# Fitting a helical binder to an acidic surface

How does a small protein grip a surface covered in carboxylates? Aspartate and glutamate are comfortable in water, and covering them is costly unless the binder offers a charge or a hydrogen bond in return. Our target, a BIG2 domain-containing protein from a Lachnospiraceae bacterium, poses this problem with a site of acidic strands and loops, broken by a few nonpolar side chains.

Here is the target: MKKYAALLVLSLALAGCGKETDYVKSMELDEKNITVETDDIEDVEVRVEIVGNASREVTAVSSDPSLVSVEAWEDDEEPGLSYVDLETFEGTGEAEVTITSVGKDKNDREITEKVKVTVVDTPLEDDEDEAE

And here is the starting minibinder, 80 residues long: LMEKFLILVYNNTKIKFKRLSKKYSPKDVIKLLKKNYKKVVKLVRKRPKGKEKKEREEFLKKLKKLYEKKIKELEKRIKQ

Structure prediction before any mutation:
């Protein structure tokens, strides 16, 4: 009888304090405004810093997926680096991409950043070469 | 994985060739493809080099051939 009572007390003590030691410290984007041609691909780099064992993953959502399709994926060599790939189609216009940390910050909140994406027709202008 | 990204780039490139060819003359499309090629190469090369460097550079050889084939096709149309 005496040995098993101590194990019950120990299991209660393990409940519930991990989150203060494991959190997303910051999420930084390399661009928050980008212009992309129709039928093209660009990306936004996202760098997540963590403390402890928080998730480094991010998610991305487009306000208009038929204009700008998005997909986030982690780099396989640099911890905390993700790419948010932007794929455009035939249409022009503006969309907003919302990037959200999967892990929570020190205040138990998601970190959210927004990217304004402007989709334009492919221009004929030559920026580099005028002498022909 | 790098592989999914490279497939996306390749398929998107073919779509862009088709759409530009419908919108512009062969001469103008050749100019646009040369500019677009430089941009796509830069995008692909900014990915990390590690163990996937060989796969990336093999893809870039394949991509170069795709652009050259299309440009050659367009040049034939101009000469006719």
């Amino acid at each position: 009888m005496k040995k098993y009572a101590a194990l019950l007390v120990l299991s209660l003590a393990l409940a519930g304090c991990g989150k203060e030691t494991d959190y997303v410290k910051s999420m930084e984007l390399d661009e928050k405004n980008i212009t992309v041609e129709t039928d093209d691909i660009e990306d936004v780099e996202v760098r997540v810093e963590i403390v402890g064992n928080a998730s480094r993953e991010v998610t991305a959502v487009s306000s208009d997926p038929s204009l700008v399709s998005v997909e986030a994926w982690e780099d396989d060599e640099e911890p905390g680096l993700s790419y948010v790939d932007l794929e455009t189609f035939e249409g022009t216009g503006e969309a907003e991409v919302t990037i959200t940390s999967v892990g929570k910050d020190k205040n138990d909140r998601e970190i959210t950043e927004k990217v304004k994406v402007t989709v334009v027709d492919t221009p004929l202008e030559d920026d580099e070469d005028e002498a022909e | 994985l790098m592989e999914k990204f490279l497939i996306l780039v390749y398929n998107n490139t073919k779509i862009k060739f088709k759409r530009l060819s419908k919108k512009y003359s062969p001469k103008d499309v050749i100019k646009l493809l040369k500019k677009n090629y430089k941009k796509v190469v830069k995008l692909v090369r900014k990915r990390p080099k590690g163990k996937e460097k060989k796969e990336r550079e093999e893809f870039l050889k394949k991509l170069k051939k795709l652009y050259e084939k299309k440009i050659k096709e367009l040049e034939k149309r101009i000469k006719q």

Every structure and every effect on binding here is a computed prediction, with nothing measured.

The binder lays two helices and their adjoining loops across the site. Each step mutates the current lead, the best design so far, and only a predicted improvement is carried forward.

## Helix 2 and the loop beyond it

We begin with L1M, K39S and R47A. In this variant, the binder's predicted hold on the target is far weaker. No reliable pose emerges, so we can only ask what is taken away. In the lead, the binder's Arg47 forms salt bridges with target Asp43 and Asp85 and lies against Trp73 and Tyr83. Binder Lys39 pairs with target Asp40, while binder Leu1 only grazes target Trp73. The lost positive charges are plausible culprits, but we cannot separate the mutations.

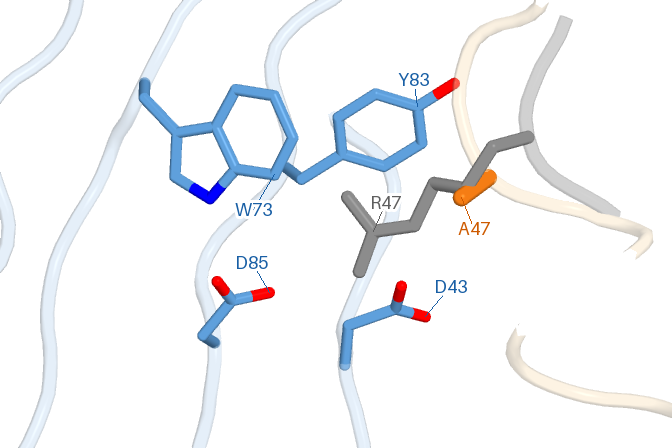
R47A, overlaid on the earlier pose, with the old side chain gray, the new one orange, and target Asp43, Trp73, Tyr83 and Asp85 blue. The close-ups each come from a single predicted structure, whose polar contacts are dashed; a bond that most other predictions lack is treated as absent in the text.

Next, K23H, K39R and L43I in the binder: a far poorer predicted binder than the current lead. His23 trades a salt bridge with target Asp121 for a hydrogen bond to target Glu90. The new Arg39 pairs with target Glu37 and Asp40, and the new Ile43 touches target Ile41 and Glu42. Although binder Asn36 gains a hydrogen bond to target Asp40, binder Lys16 loses its links to target Glu37, Thr38 and Thr122. Even conservative substitutions may upset a neighbouring polar network.

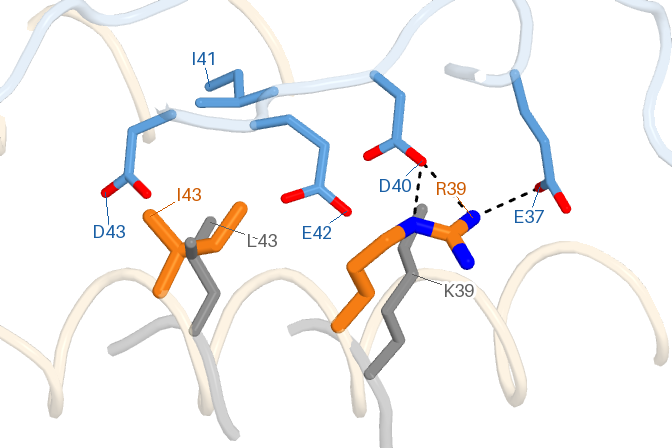
K39R and L43I beside target Glu37, Asp40, Ile41, Glu42 and Asp43.

As far as binding the target goes, the combination of N12V, K38E and P48L is predicted to be highly detrimental. There is no trustworthy pose to inspect. In the lead, binder Asn12 rests on target Asp40 and Ile41, binder Pro48 rests on target Asp75 and Glu77, and binder Lys38 has no regular partner. Added negative charge or a loosened loop could be responsible.

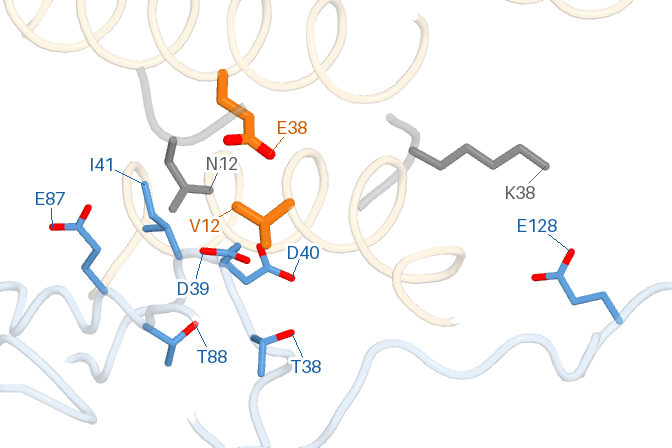
N12V and K38E, overlaid on the earlier pose, with target residues including Asp40, Ile41, Glu87 and Glu128.

## Along the face of helix 1

The F5V variant, modelled in complex with the target, is seemingly a much weaker binder. The binder's Phe5 sits against target Trp73 and Asp85, whereas valine hardly reaches Asp85 and leaves the tryptophan altogether. The loss spreads: binder Val9, Ile15 and Lys46 let go of target Ile41, Asp39 and Glu45, respectively. The large aromatic ring probably helps seat the whole helix.

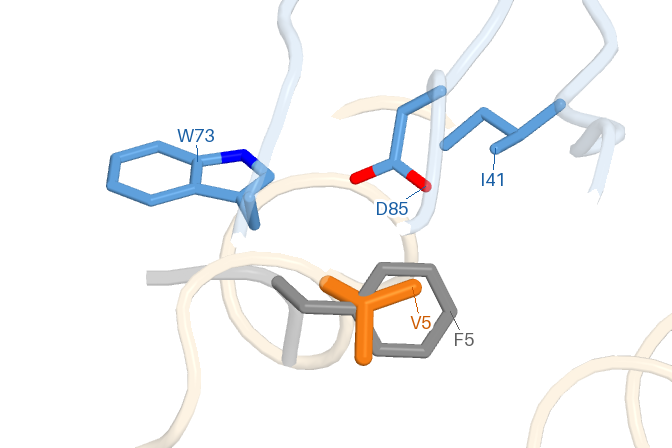
F5V beside target Ile41, Trp73 and Asp85.

Now take N12V alone. In this variant, the binder's computed hold on the target is stronger. Valine keeps the contacts with target Asp40 and Ile41 and adds Glu87. Binder Lys16 also settles against target Asp40, and binder Lys39 gains a hydrogen bond to the backbone of target Ile41. A compact nonpolar group may suit the space beside that isoleucine better than an amide does. The earlier triple's loss therefore seems to involve K38E or P48L. We carry N12V forward.

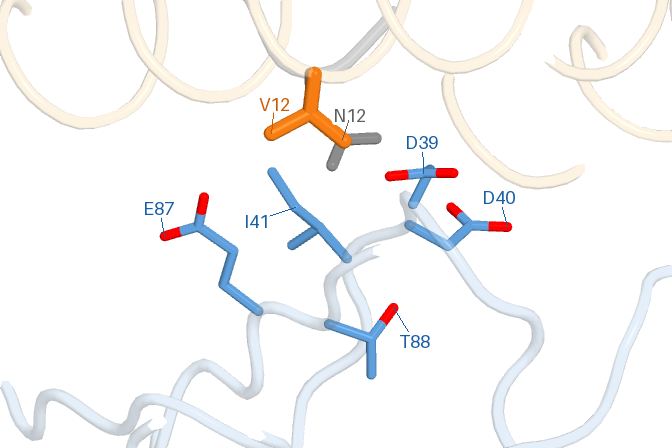
N12V among target Asp39, Asp40, Ile41, Glu87 and Thr88.

K4Q, V9Y and K39M in the binder: likely a much poorer binder than the current lead, according to the prediction. The pose becomes uncertain. The mutations remove the charges by which binder Lys4 pairs with target Glu71, and binder Lys39 with target Asp40 and Glu42. They also put a bulky ring where binder Val9 meets target Ile41. Lost attraction and crowding are both reasonable suspects.

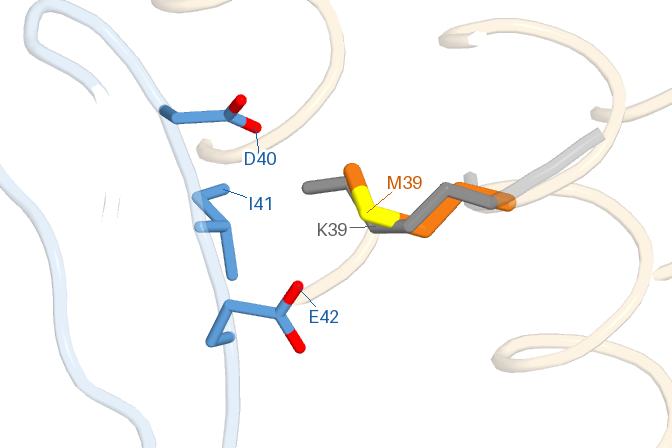
K39M, overlaid on the earlier pose, near target Asp40, Ile41 and Glu42.

Farther along helix 1, R19N is predicted to be about neutral for binding. The arginine forms salt bridges with target Asp39 and Glu90. Asparagine stays against both and offers hydrogen bonds instead, so a charge seems optional here. The lead keeps its arginine.

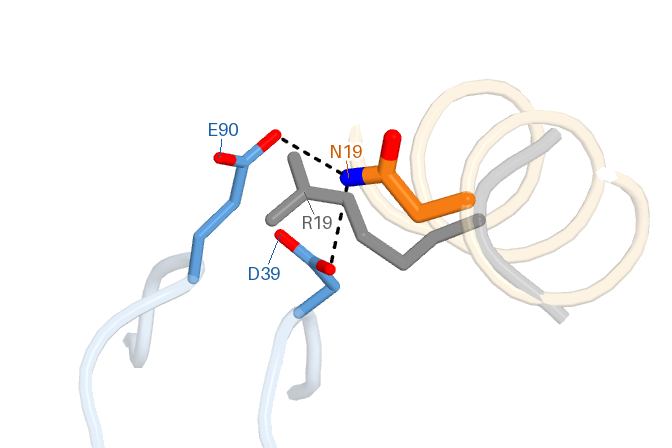
R19N beside target Asp39 and Glu90.

The R19K variant, modelled with the target, is seemingly little different as a binder. Lysine touches target Asp39 but makes neither salt bridge. Together with the previous step, this suggests that those ion pairs contribute little overall, perhaps because water competes well for them. The lead is unchanged.

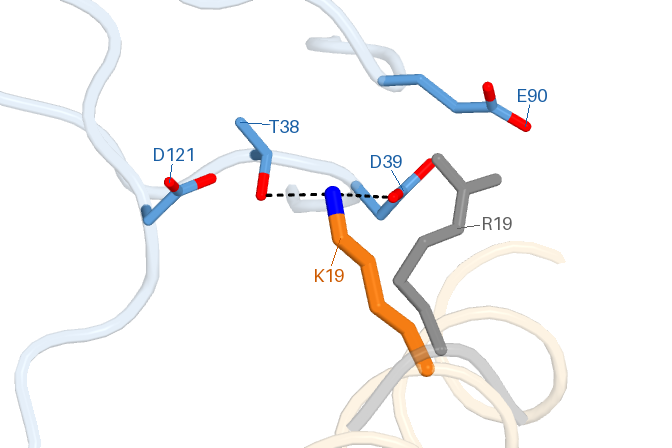
R19K with target Thr38, Asp39, Glu90 and Asp121.

## Where both helices meet the acidic strands

In the variant with L8R, N36R and L43V, the binder's hold is predicted to be weaker. The new Arg8 stays on target Ile41 and adds salt bridges to Glu71, Asp85 and Glu87. The new Arg36 pairs with target Asp40, which asparagine only brushes. But binder Lys16 loses that same aspartate, binder Lys39 loses its bond to the target backbone, and the shorter Val43 scarcely reaches target Ile41 and Glu42. New salt bridges apparently need not repay the contacts lost alongside them.

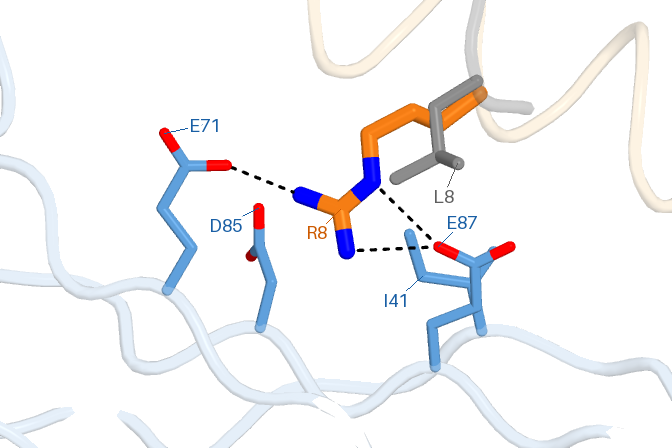
L8R beside target Ile41, Glu71, Asp85 and Glu87.

K4T, Y24F and K46N together: an expected poorer binder than the current lead. Each removes a polar interaction. Threonine gives up the salt bridge to target Glu71. Phenylalanine stays on target Leu124 but, lacking the hydroxyl, loses the hydrogen bond to the backbone of target Thr122. Asparagine offers only a hydrogen bond to target Glu45, where binder Lys46 pairs with target Asp43 and Glu45 and contacts Tyr83. We cannot tell which loss matters most.

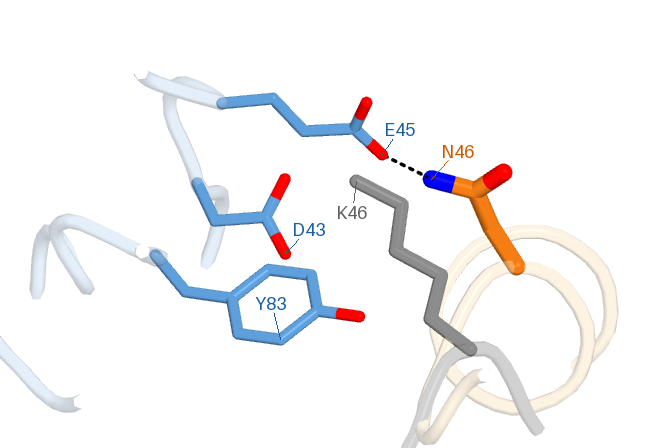
K46N beside target Asp43, Glu45 and Tyr83.

## The loop after helix 2

As far as binding goes, E52P is computed to be beneficial. The binder's Glu52 sits near target Asp76, negative against negative. Proline removes that charge and makes no lasting contact itself. Meanwhile, binder Lys49 gains a salt bridge to target Glu45 and a backbone hydrogen bond to target Asp75, although it also approaches the target's own positive Arg47. Relief of repulsion, a stiffer loop, or both could explain the gain. E52P joins N12V in the lead.

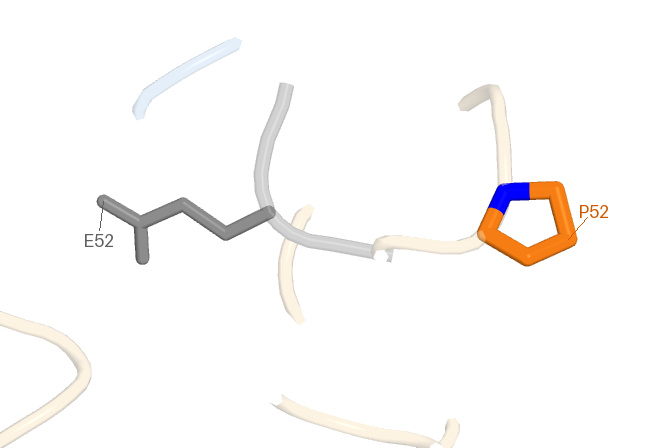
E52P, with the old binder overlaid on the new pose and no target residue near enough to draw.

The variant with V12N, L43Y and K49V is, when modelled, seemingly a far weaker binder. It has no dependable pose. We already know that the predictions prefer valine to asparagine at binder position 12. Beyond that reversal, tyrosine adds bulk where leucine meets target Ile41 and Asp43, and K49V removes the charge paired with target Glu45. Any of these could contribute.

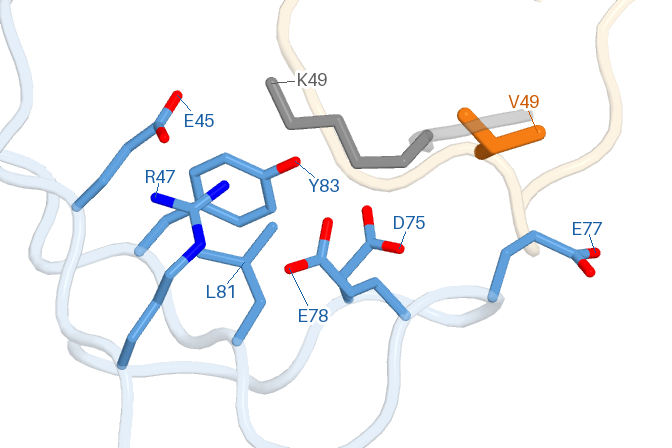
K49V, overlaid on the earlier pose, with target residues including Glu45, Arg47, Asp75, Glu78 and Leu81.

## Around the target's Asp40 and Ile41

With L1S, N36H and K42A, the binder's predicted hold on the target is stronger. Histidine lies against target Asp40 and hydrogen bonds to it, where asparagine makes only glancing contact. Serine, like the leucine before it, skims target Trp73, while binder Met2 now rests on that ring and binder Lys4 against target Glu71. Binder position 42 has no steady partner before or after, and binder Lys46 comes off target Tyr83. The histidine is an attractive explanation, but nothing isolates it. All three mutations enter the lead.

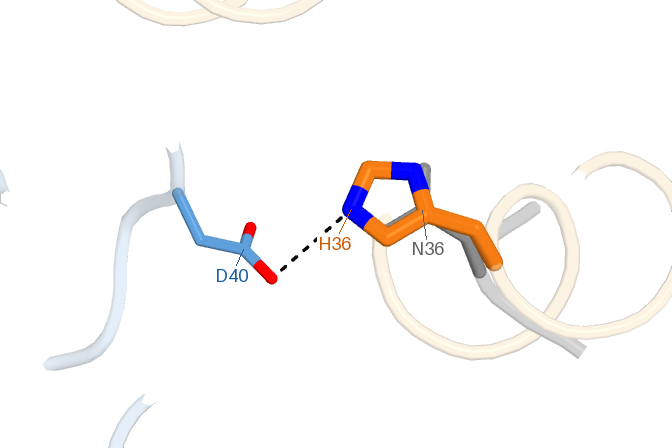
N36H beside target Asp40.

K39E in the binder: by prediction, a far poorer binder than the current lead. Lysine here bridges target Asp40 and Glu42 and hydrogen bonds to the backbone of Ile41. Glutamate would put a negative charge between those carboxylates. No convincing pose remains to check, but repulsion replacing attraction is the natural inference.

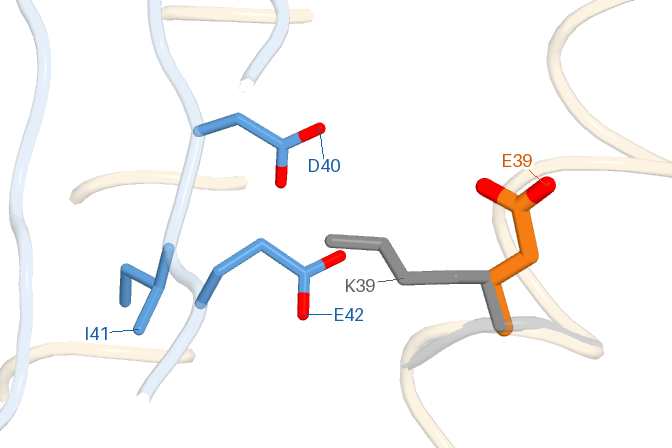
K39E, overlaid on the earlier pose, beside target Asp40, Ile41 and Glu42.

For binding the target, the set of V12L, L43M and K46R is expected to be detrimental. The new Leu12 keeps target Ile41 and Glu87 but loses Asp39 and Asp40. Methionine touches target Glu42 as well as Ile41, and arginine preserves the salt bridges to target Asp43 and Glu45. Binder Phe5 shifts from target Asp85 toward Ile41. Perhaps the larger leucine nudges helix 1, though these mixed changes do not settle the cause.

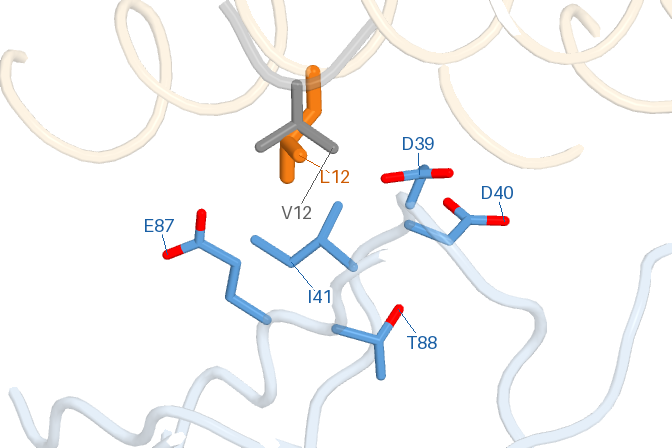
V12L among target Asp39, Asp40, Ile41, Glu87 and Thr88.

The variant with S1V, L32F and K39N, modelled in the complex, is seemingly a weaker binder. Binder position 1 still grazes target Trp73, and phenylalanine covers target Thr122 and Leu124 as leucine does. The new Asn39, however, keeps none of the lysine's contacts with target Asp40, Ile41 and Glu42, making it the likeliest cause. The lead stands.

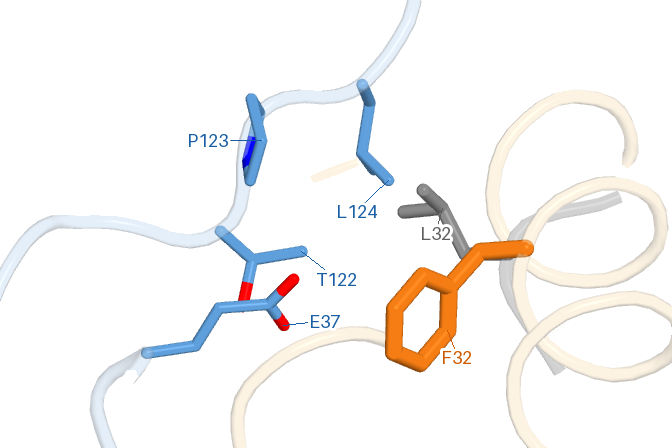
L32F beside target Glu37, Thr122, Pro123 and Leu124.

## The interface as a whole

The best design carries L1S, N12V, N36H, K42A and E52P. It is predicted to bind far better than the start, with a confidently modelled interface.

Its sequence is: SMEKFLILVYNVTKIKFKRLSKKYSPKDVIKLLKKHYKKVVALVRKRPKGKPKKEREEFLKKLKKLYEKKIKELEKRIKQ

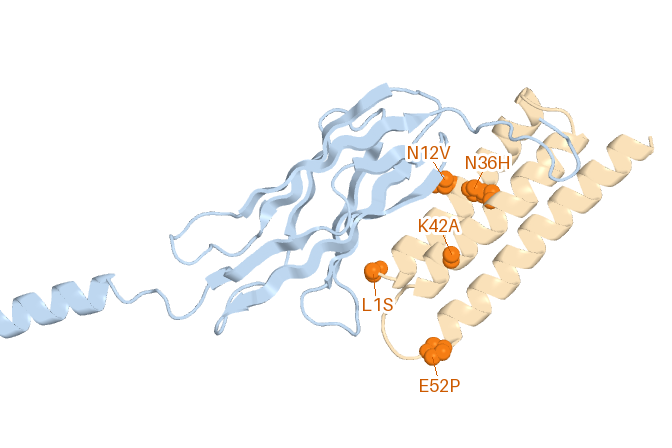
The whole final complex, with the target pale blue, the binder pale orange, and side chains that differ from the start as orange spheres.

So what does this target want? The predictions favor closely fitted nonpolar contacts: an aromatic Phe5 on the binder against target Trp73, and a compact Val12 against target Ile41. Binder Leu8, Val9 and Leu43 also surround that isoleucine, though they are only ever changed in combinations.

Around these, the predictions favor well-placed positive charges and hydrogen bond donors. The clearest case is binder Lys39, between target Asp40 and Glu42: every variant replacing it fares worse, although only the charge reversal is tested alone. Less direct evidence supports the binder's Lys4, Lys16, Tyr24, His36, Lys46, Arg47 and Lys49. Binder position 19 tolerates asparagine or lysine, and position 52 does better with proline than glutamate.

The predictions argue against placing acids beside the target's carboxylates, shrinking the binder's ring at position 5, and adding salt bridges at the expense of those that binder Lys16 already makes. Even on a surface this acidic, a positive charge seems to help only where it fits with its neighbours.